The binder covered a patch of β-strands and neighbouring loops on the UPF0298 protein SSU05_1549 from Streptococcus suis, a surface of tyrosine, valine and leucine side chains bordered by charged residues.

Target sequence: MFEKKNRTCLTVYLHYNRDARKLSQYGDIVYHSKRLQYVLVYMDQELVKATILKLKKERFVKKVVPSYIKELDQNFVGNLWRDEEPSVVG

Starting minibinder, 68 residues: SYYKRVLKMVTKSLRSHKKRLKKLGIPKKDMFEILMMIAGDIVEGAGLDAESEEMQKILKSIIEQILQ

This is the structural model for those sequences.
């Protein structure tokens, strides 16, 4: 069941806290843990997959994880982290 | 006790974060999930186990009260 437009939060881990502001271009920065060096970025759910792919290529980004991990079945979210492509099929 | 002091600090911080999330127009459902993440960070930063079942129940109760 969908309401209007679903939004979600990505957890973006950084190598350095000073790079957190670079994430404002991807969505609303709702929290920055300086202790754990991550930022919660809130965005439209339809942008999540493309944003994860972009962020995984960024040198300042250490790791990207959807924030629903603790609430959602992690097998559900595992598909978002499994962005590596299998080798050639035949 | 230290445990109670940490929980009071968590509650105060979560109320502050809730105000900011409300200003951003984030719906209560998403606020709950975000506040759980924040609470876990604060709890572990204070040297307590945020992953324990008991702590999870306490944090959920606190956040439910804040979002009521």
């Amino acid at each position: 069941m969908f309401e209007k437009k679903n939004r979600t939060c990505l957890t973006v881990y950084l190598h350095y806290n000073r790079d957190a502001r670079k994430l404002s271009q991807y969505g609303d920065i709702v929290y920055h843990s300086k202790r754990l060096q991550y930022v919660l970025v809130y965005m439209d759910q339809e942008l999540v997959k493309a944003t994860i792919l972009k962020l995984k290529k960024e040198r300042f980004v250490k790791k990207v994880v959807p924030s629903y991990i603790k609430e959602l079945d992690q097998n559900f979210v595992g598909n978002l982290w499994r962005d590596e492509e299998p080798s050639v099929v035949g | 006790s230290y445990y109670k002091r940490v929980l009071k600090m968590v509650t105060k911080s979560l109320r502050s974060h809730k105000k900011r999330l409300k200003k951003l127009g984030i719906p209560k459902k998403d606020m709950f999930e975000i506040l759980m993440m924040i609470a876990g960070d604060i709890v572990e930063g204070a040297g307590l186990d945020a992953e324990s079942e008991e702590m999870q129940k306490i944090l959920k109760s606190i956040i439910e009260q804040i979002l009521q």

From the binder's helix 1, H17 lay against target Y31, L21 and L24 touched target V30, and R20 hydrogen-bonded to the V30 backbone. Binder I26, in the following loop, and D30, in helix 2, met target Y42. Further along helix 2, I34, M37 and I38 rested on target V30, L40 and Y31, respectively. Binder D41 hydrogen-bonded to target Y31 and S33 and formed a salt bridge with target R35.

All structures and outcomes here came from computational prediction, and none was measured in an assay.

## Step 1: K60R

The binder with K60R was predicted to bind about as avidly as the starting design. Neither lysine nor arginine at this helix 3 position made steady contact with the target, and the mutation was not kept.

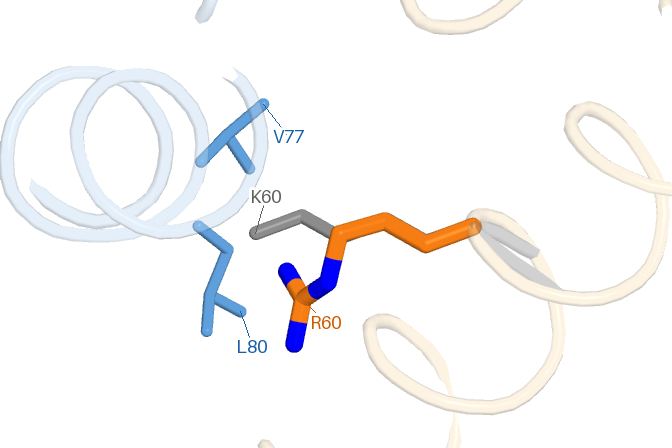
K60R near target V77 and L80, with the old binder laid onto the new pose (old side chain gray, new one orange, target residues blue). In every panel, a dashed line is a polar contact in that particular model; the text counts only contacts that most of the models share.

## Step 2: A46G

A46G neither helped nor hurt predicted binding. This helix 2 position had no steady target contact with or without its methyl group. The pose shifted, bringing binder E33 against target I69 and D73 and taking binder L24 off target V30. The starting design stayed.

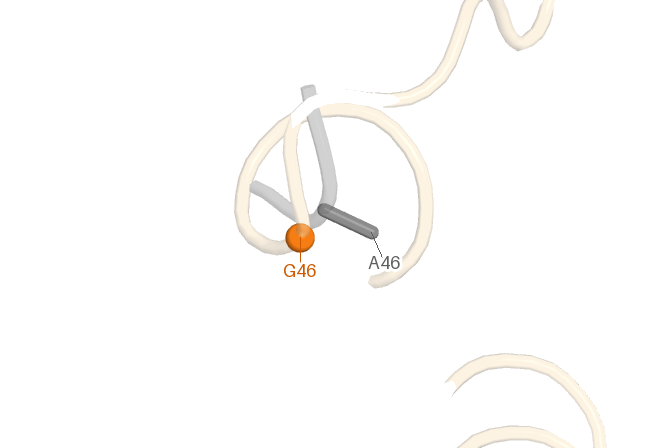
A46G, with no target residue close enough to draw.

## Step 3: R20H, K22D and I63A

The variant with R20H, K22D and I63A looked like a worse binder in the prediction and was dropped. Binder H20 hydrogen-bonded to the backbone of target I29 instead of V30, while positions 22 and 63 had no steady contacts before or after. Binder D30 lost its packing against target Y42, and binder D41 its backbone hydrogen bond to target R35. Those losses may have mattered, but no single mutation could be blamed.

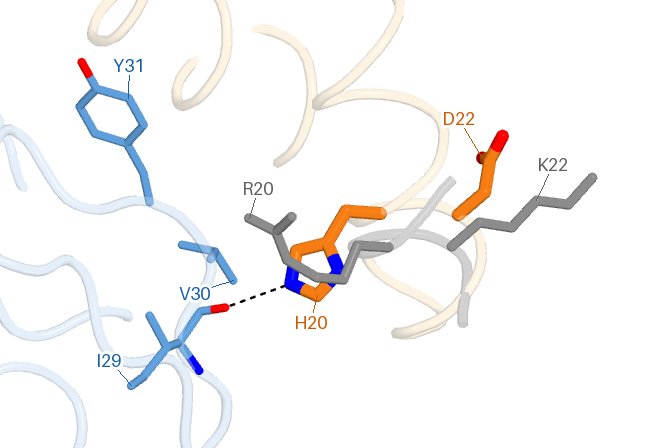
R20H and K22D, with target I29, V30 and Y31.

## Step 4: L21M, M37I and K60R

With L21M, M37I and K60R, the binder was expected to bind more avidly, and it became the best design so far. Binder M21 still touched target V30, binder I37 still touched target L40, and R60 had no steady partner. Flexible methionine or compact, branched isoleucine may have fitted these hydrophobic spots better, though the two were never tested apart.

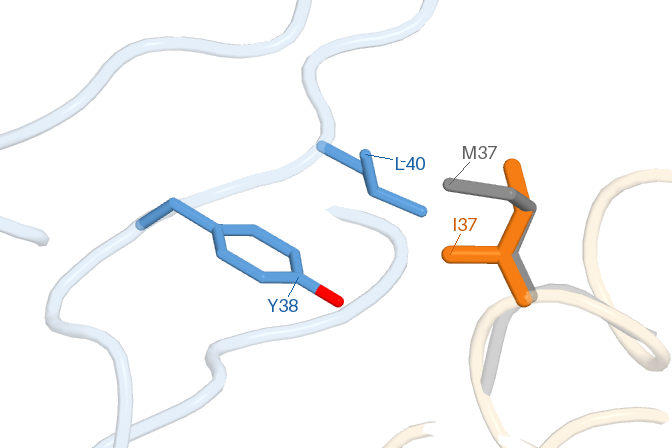
M37I with target Y38 and L40, the old binder laid onto the new pose.

## Step 5: R60K

The reversal R60K made no clear difference to computed binding. The restored lysine reached target Q74, where arginine had held no steady contact. This suggested that the previous gain came from L21M, M37I or both. R60 remained in the design.

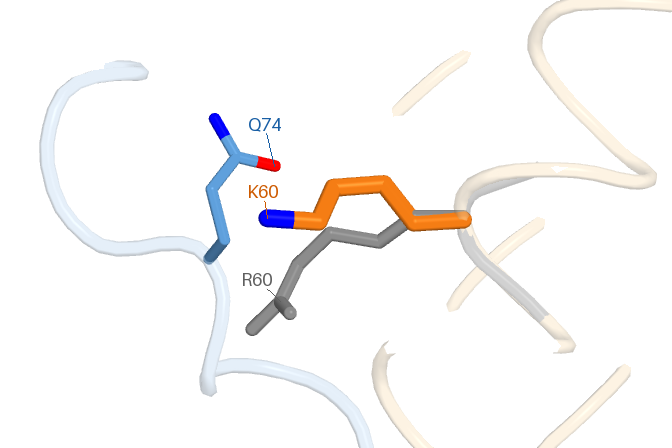
R60K with target Q74, the old binder laid onto the new pose.

## Step 6: H17Y

As modelled, the H17Y variant looked neither better nor worse than the best design so far. Tyrosine lay against target Y31 as histidine had, so one single ring could apparently stand in for another. A new salt bridge between binder D30 and target K70 brought no net benefit, and H17 stayed.

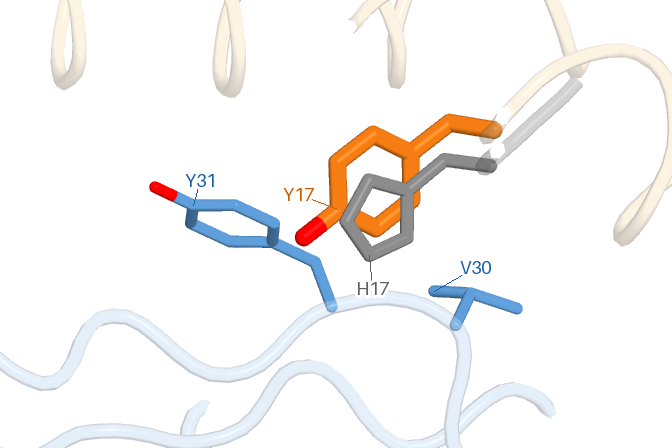
H17Y with target V30 and Y31.

## Step 7: I38Y, E44Q and E64H

The binder with I38Y, E44Q and E64H was predicted to bind far less avidly and was discarded. Beforehand, binder I38 had rested on target Y31, E44 had grazed target R35, and E64 had lacked a steady partner. The variant could not be placed reliably, so its contacts were unknown. Crowding by the tyrosine or loss of negative charge near target R35 were possible causes, but neither was isolated.

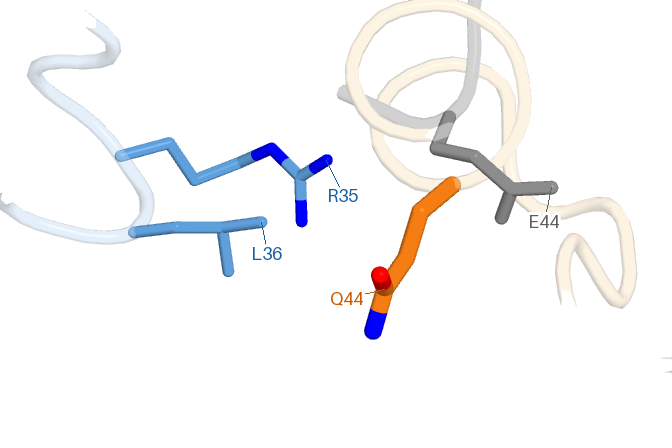
E44Q with target R35 and L36.

## Step 8: Q65N

Q65N left predicted binding about level and was not adopted. Neither the longer nor the shorter amide engaged the target from helix 3. In the shifted pose, binder I37 reached target Y38 and binder E44 formed a salt bridge with target R35, without evident gain.

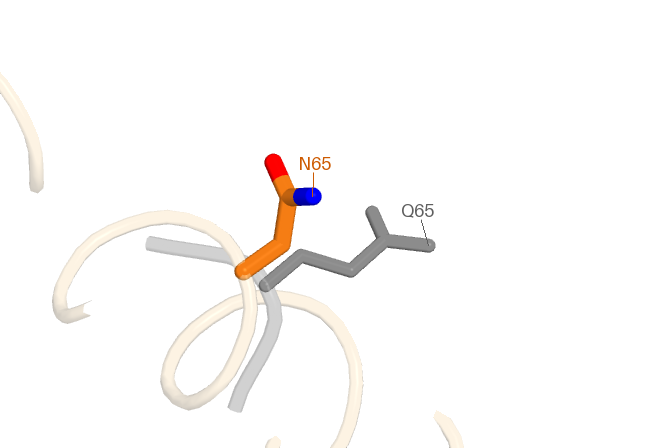
Q65N, with no target residue near enough to show.

## Step 9: E64K

The E64K variant looked equivalent to the best design so far in the prediction. Glutamate had made no steady contact and lysine only brushed target Q74, which may explain why reversing the charge mattered so little. Binder E64 was retained.

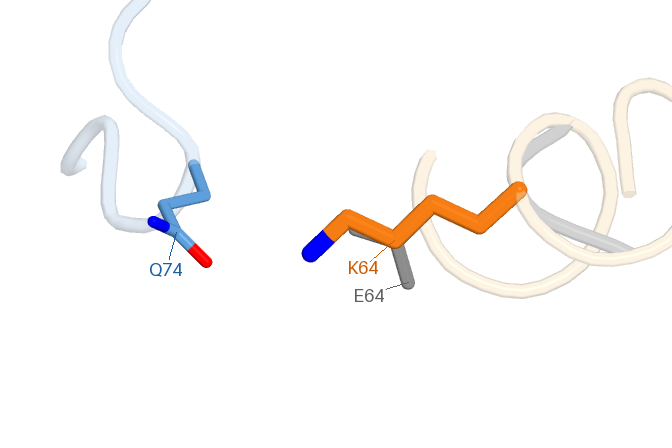
E64K with target Q74, the old binder laid onto the new pose.

## Step 10: H17W

With H17W, the binder was expected to bind far less avidly. Histidine had sat against target Y31, whereas the tryptophan variant gave no trustworthy pose. Since tyrosine had been tolerated, the fused double ring was probably too broad for this site. The mutation was dropped.

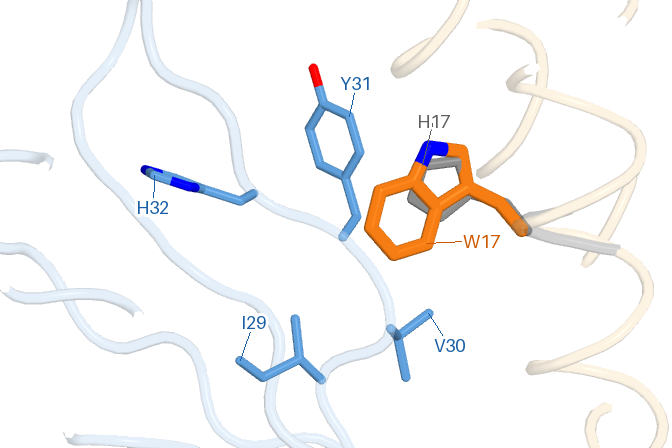
H17W with target I29, V30, Y31 and H32, the old binder laid onto the new pose.

## Step 11: I26W

I26W hurt predicted binding badly and was rejected. The binder's loop isoleucine had leaned on target Y42, and with tryptophan the complex could not be modelled with confidence. The space between loop and target may have been too small for a large, rigid ring system.

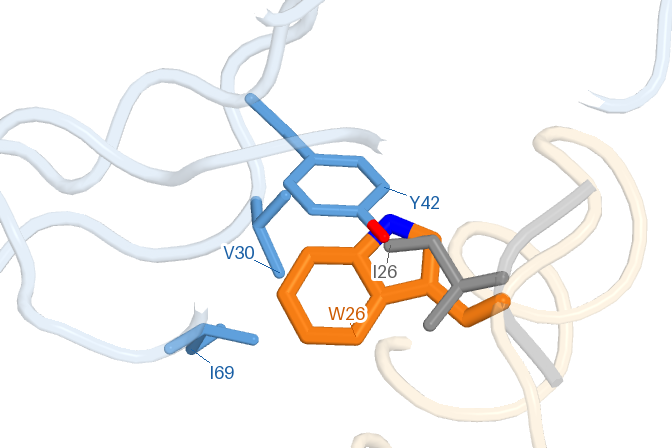
I26W with target V30, Y42 and I69, the old binder laid onto the new pose.

## Step 12: G40A

The G40A variant was modelled as neither a better nor a worse binder. Alanine generally suits a helix better than glycine, but neither made steady target contact here. Binder K29 and D30 gained contacts with target K70 as the pose moved, and the mutation was not kept.

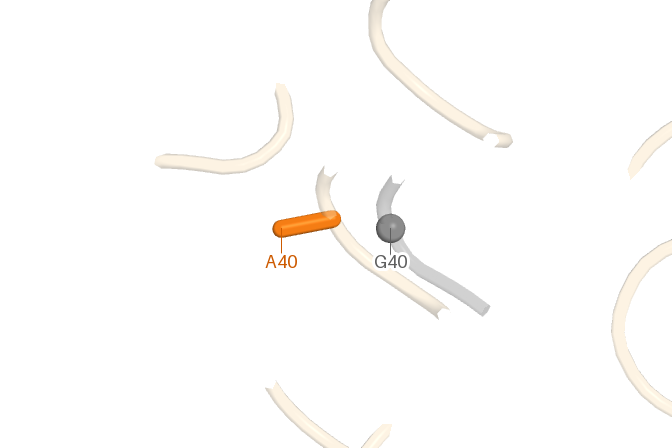
G40A, with no target residue within drawing distance.

## Step 13: I42K

The binder with I42K was predicted to bind more avidly and became the best design so far. Isoleucine had only grazed target Y31, while lysine packed against it. Lysine's long hydrocarbon stem can lie along an aromatic ring, and its charge can interact with the ring face, so extra reach was a plausible explanation.

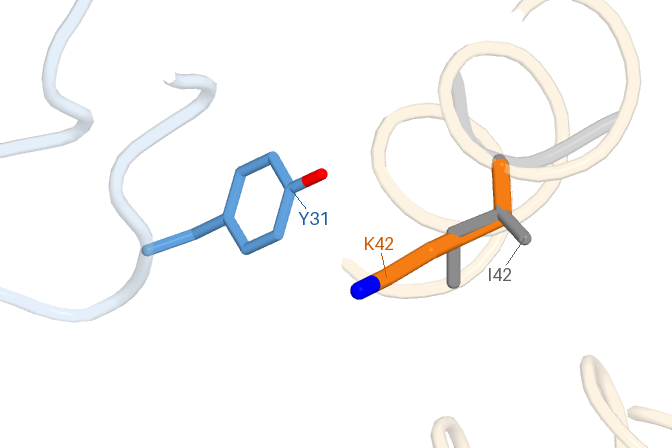
I42K with target Y31.

## Step 14: I26L

I26L helped computed binding and was carried forward. Isoleucine had touched target Y42, and leucine touched both Y42 and V30 in a shifted pose. Moving the branch point one carbon outward seemed to let the side chain span the two residues without the bulk of tryptophan.

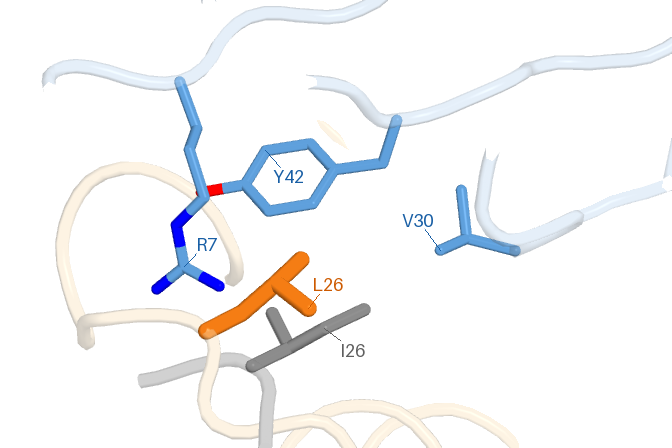
I26L with target R7, V30 and Y42.

## Step 15: G25Q

In the prediction, the G25Q variant looked on a par with the best design so far. The loop glycine's backbone hydrogen bond to target R7 disappeared, and glutamine found no steady partner. New packing of binder I34 and I37 against target Y68 may have compensated. Binder G25 stayed.

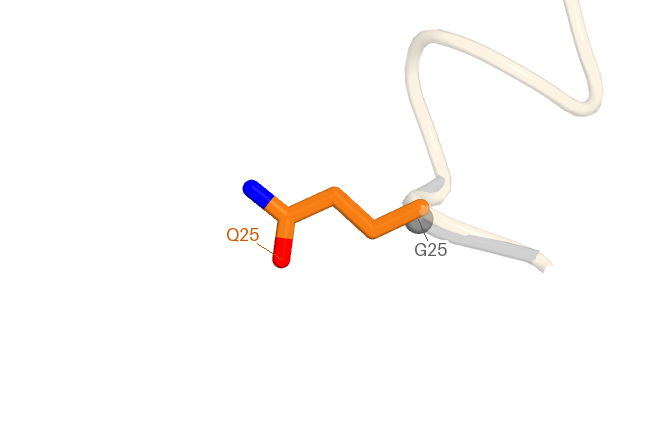
G25Q, the old binder laid onto the new pose, with no target residue close enough to draw.

## Step 16: R5E, H17Q and E33S

The binder with R5E, H17Q and E33S was expected to bind less avidly and was set aside. Position 5 had no steady contact either way, and binder S33 settled against target L72, which glutamate had only skimmed. Binder Q17 merely brushed target V30 and Y31, and binder I37 came off target L40. Weaker packing on the strands was a plausible cause, though the mutations were not separated.

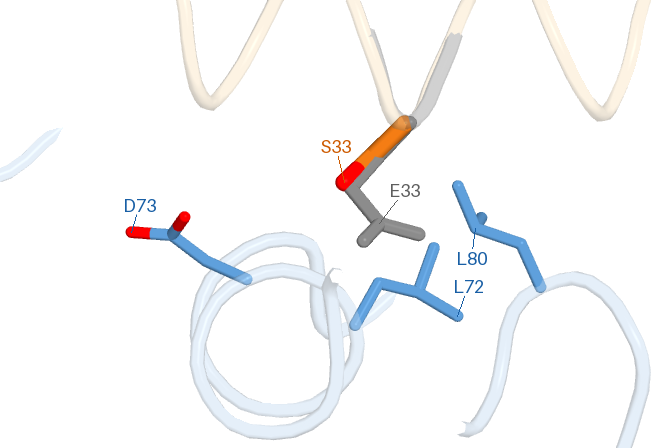
E33S with target L72, D73 and L80, the old binder laid onto the new pose.

## Step 17: L26I, E33M and K42V

Together, L26I, E33M and K42V neither helped nor hurt predicted binding, and none was kept. Binder I26 lost touch with target V30, and binder V42 scarcely reached target Y31. Binder M33 lay against target Y68 and V77, where glutamate had only grazed target K70 and L72. That hydrophobic contact may have offset the two losses, but E33M was never tested alone.

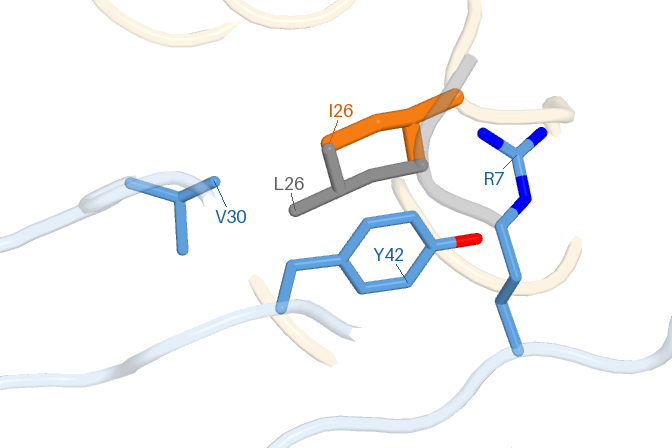
L26I with target R7, V30 and Y42.

## Step 18: R20H

The R20H variant looked, by computation, much like the best design so far, and R20 stayed. Both side chains hydrogen-bonded to the backbone of target I29. This hinted that R20H alone did not explain the decline in step 3, although the surrounding design had since changed.

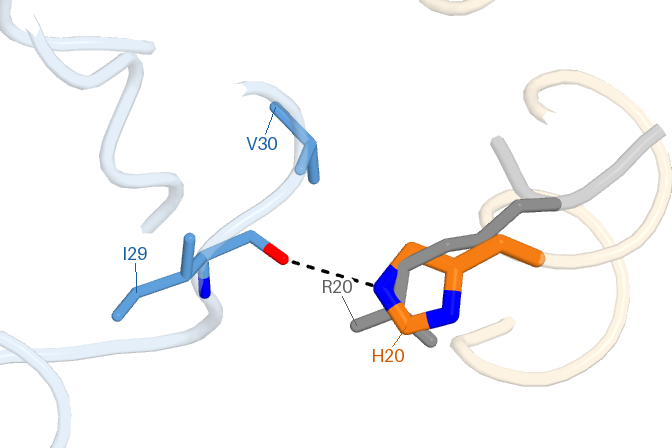
R20H with target I29 and V30.

## The resulting design and the target's preferences

The best design overall came from step 14 and carried L21M, I26L, M37I, I42K and K60R. It was predicted to bind far better than the start, with a confidently modelled interface.

Final sequence: SYYKRVLKMVTKSLRSHKKRMKKLGLPKKDMFEILMIIAGDKVEGAGLDAESEEMQKILRSIIEQILQ

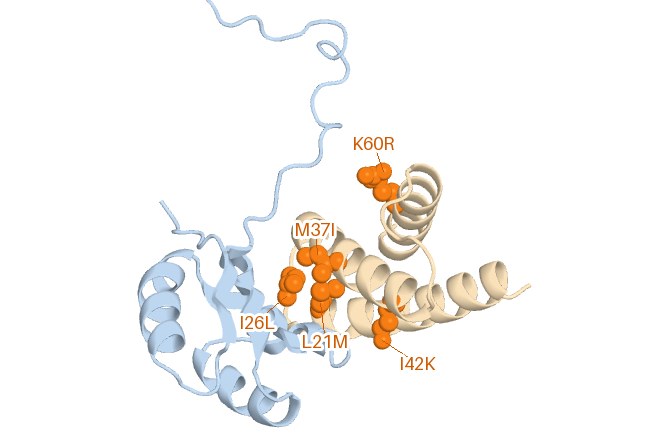
The final complex, with the target pale blue, the binder pale orange and side chains that differ from the start as orange spheres.

The predictions favored medium-sized hydrophobic side chains over the target's strands: binder M21 and I34 on target V30, I37 on target L40, and L26 spanning target V30 and Y42. Around target Y31, they favored a single ring at binder position 17, isoleucine at 38 and the long lysine at 42. The main polar anchors, never mutated, were binder D30 on target Y42 and binder D41 on target Y31, S33 and R35. Either arginine or histidine at binder position 20 supplied a hydrogen bond to the target backbone.

Single mutations at binder positions 40, 46, 60, 64 and 65 offered little. The clearest thing to avoid was tryptophan at 17 or 26. The predictions also went against the combinations that put tyrosine at 38, glutamine at 17, or aspartate at 22 with alanine at 63, although the individual causes remained unresolved.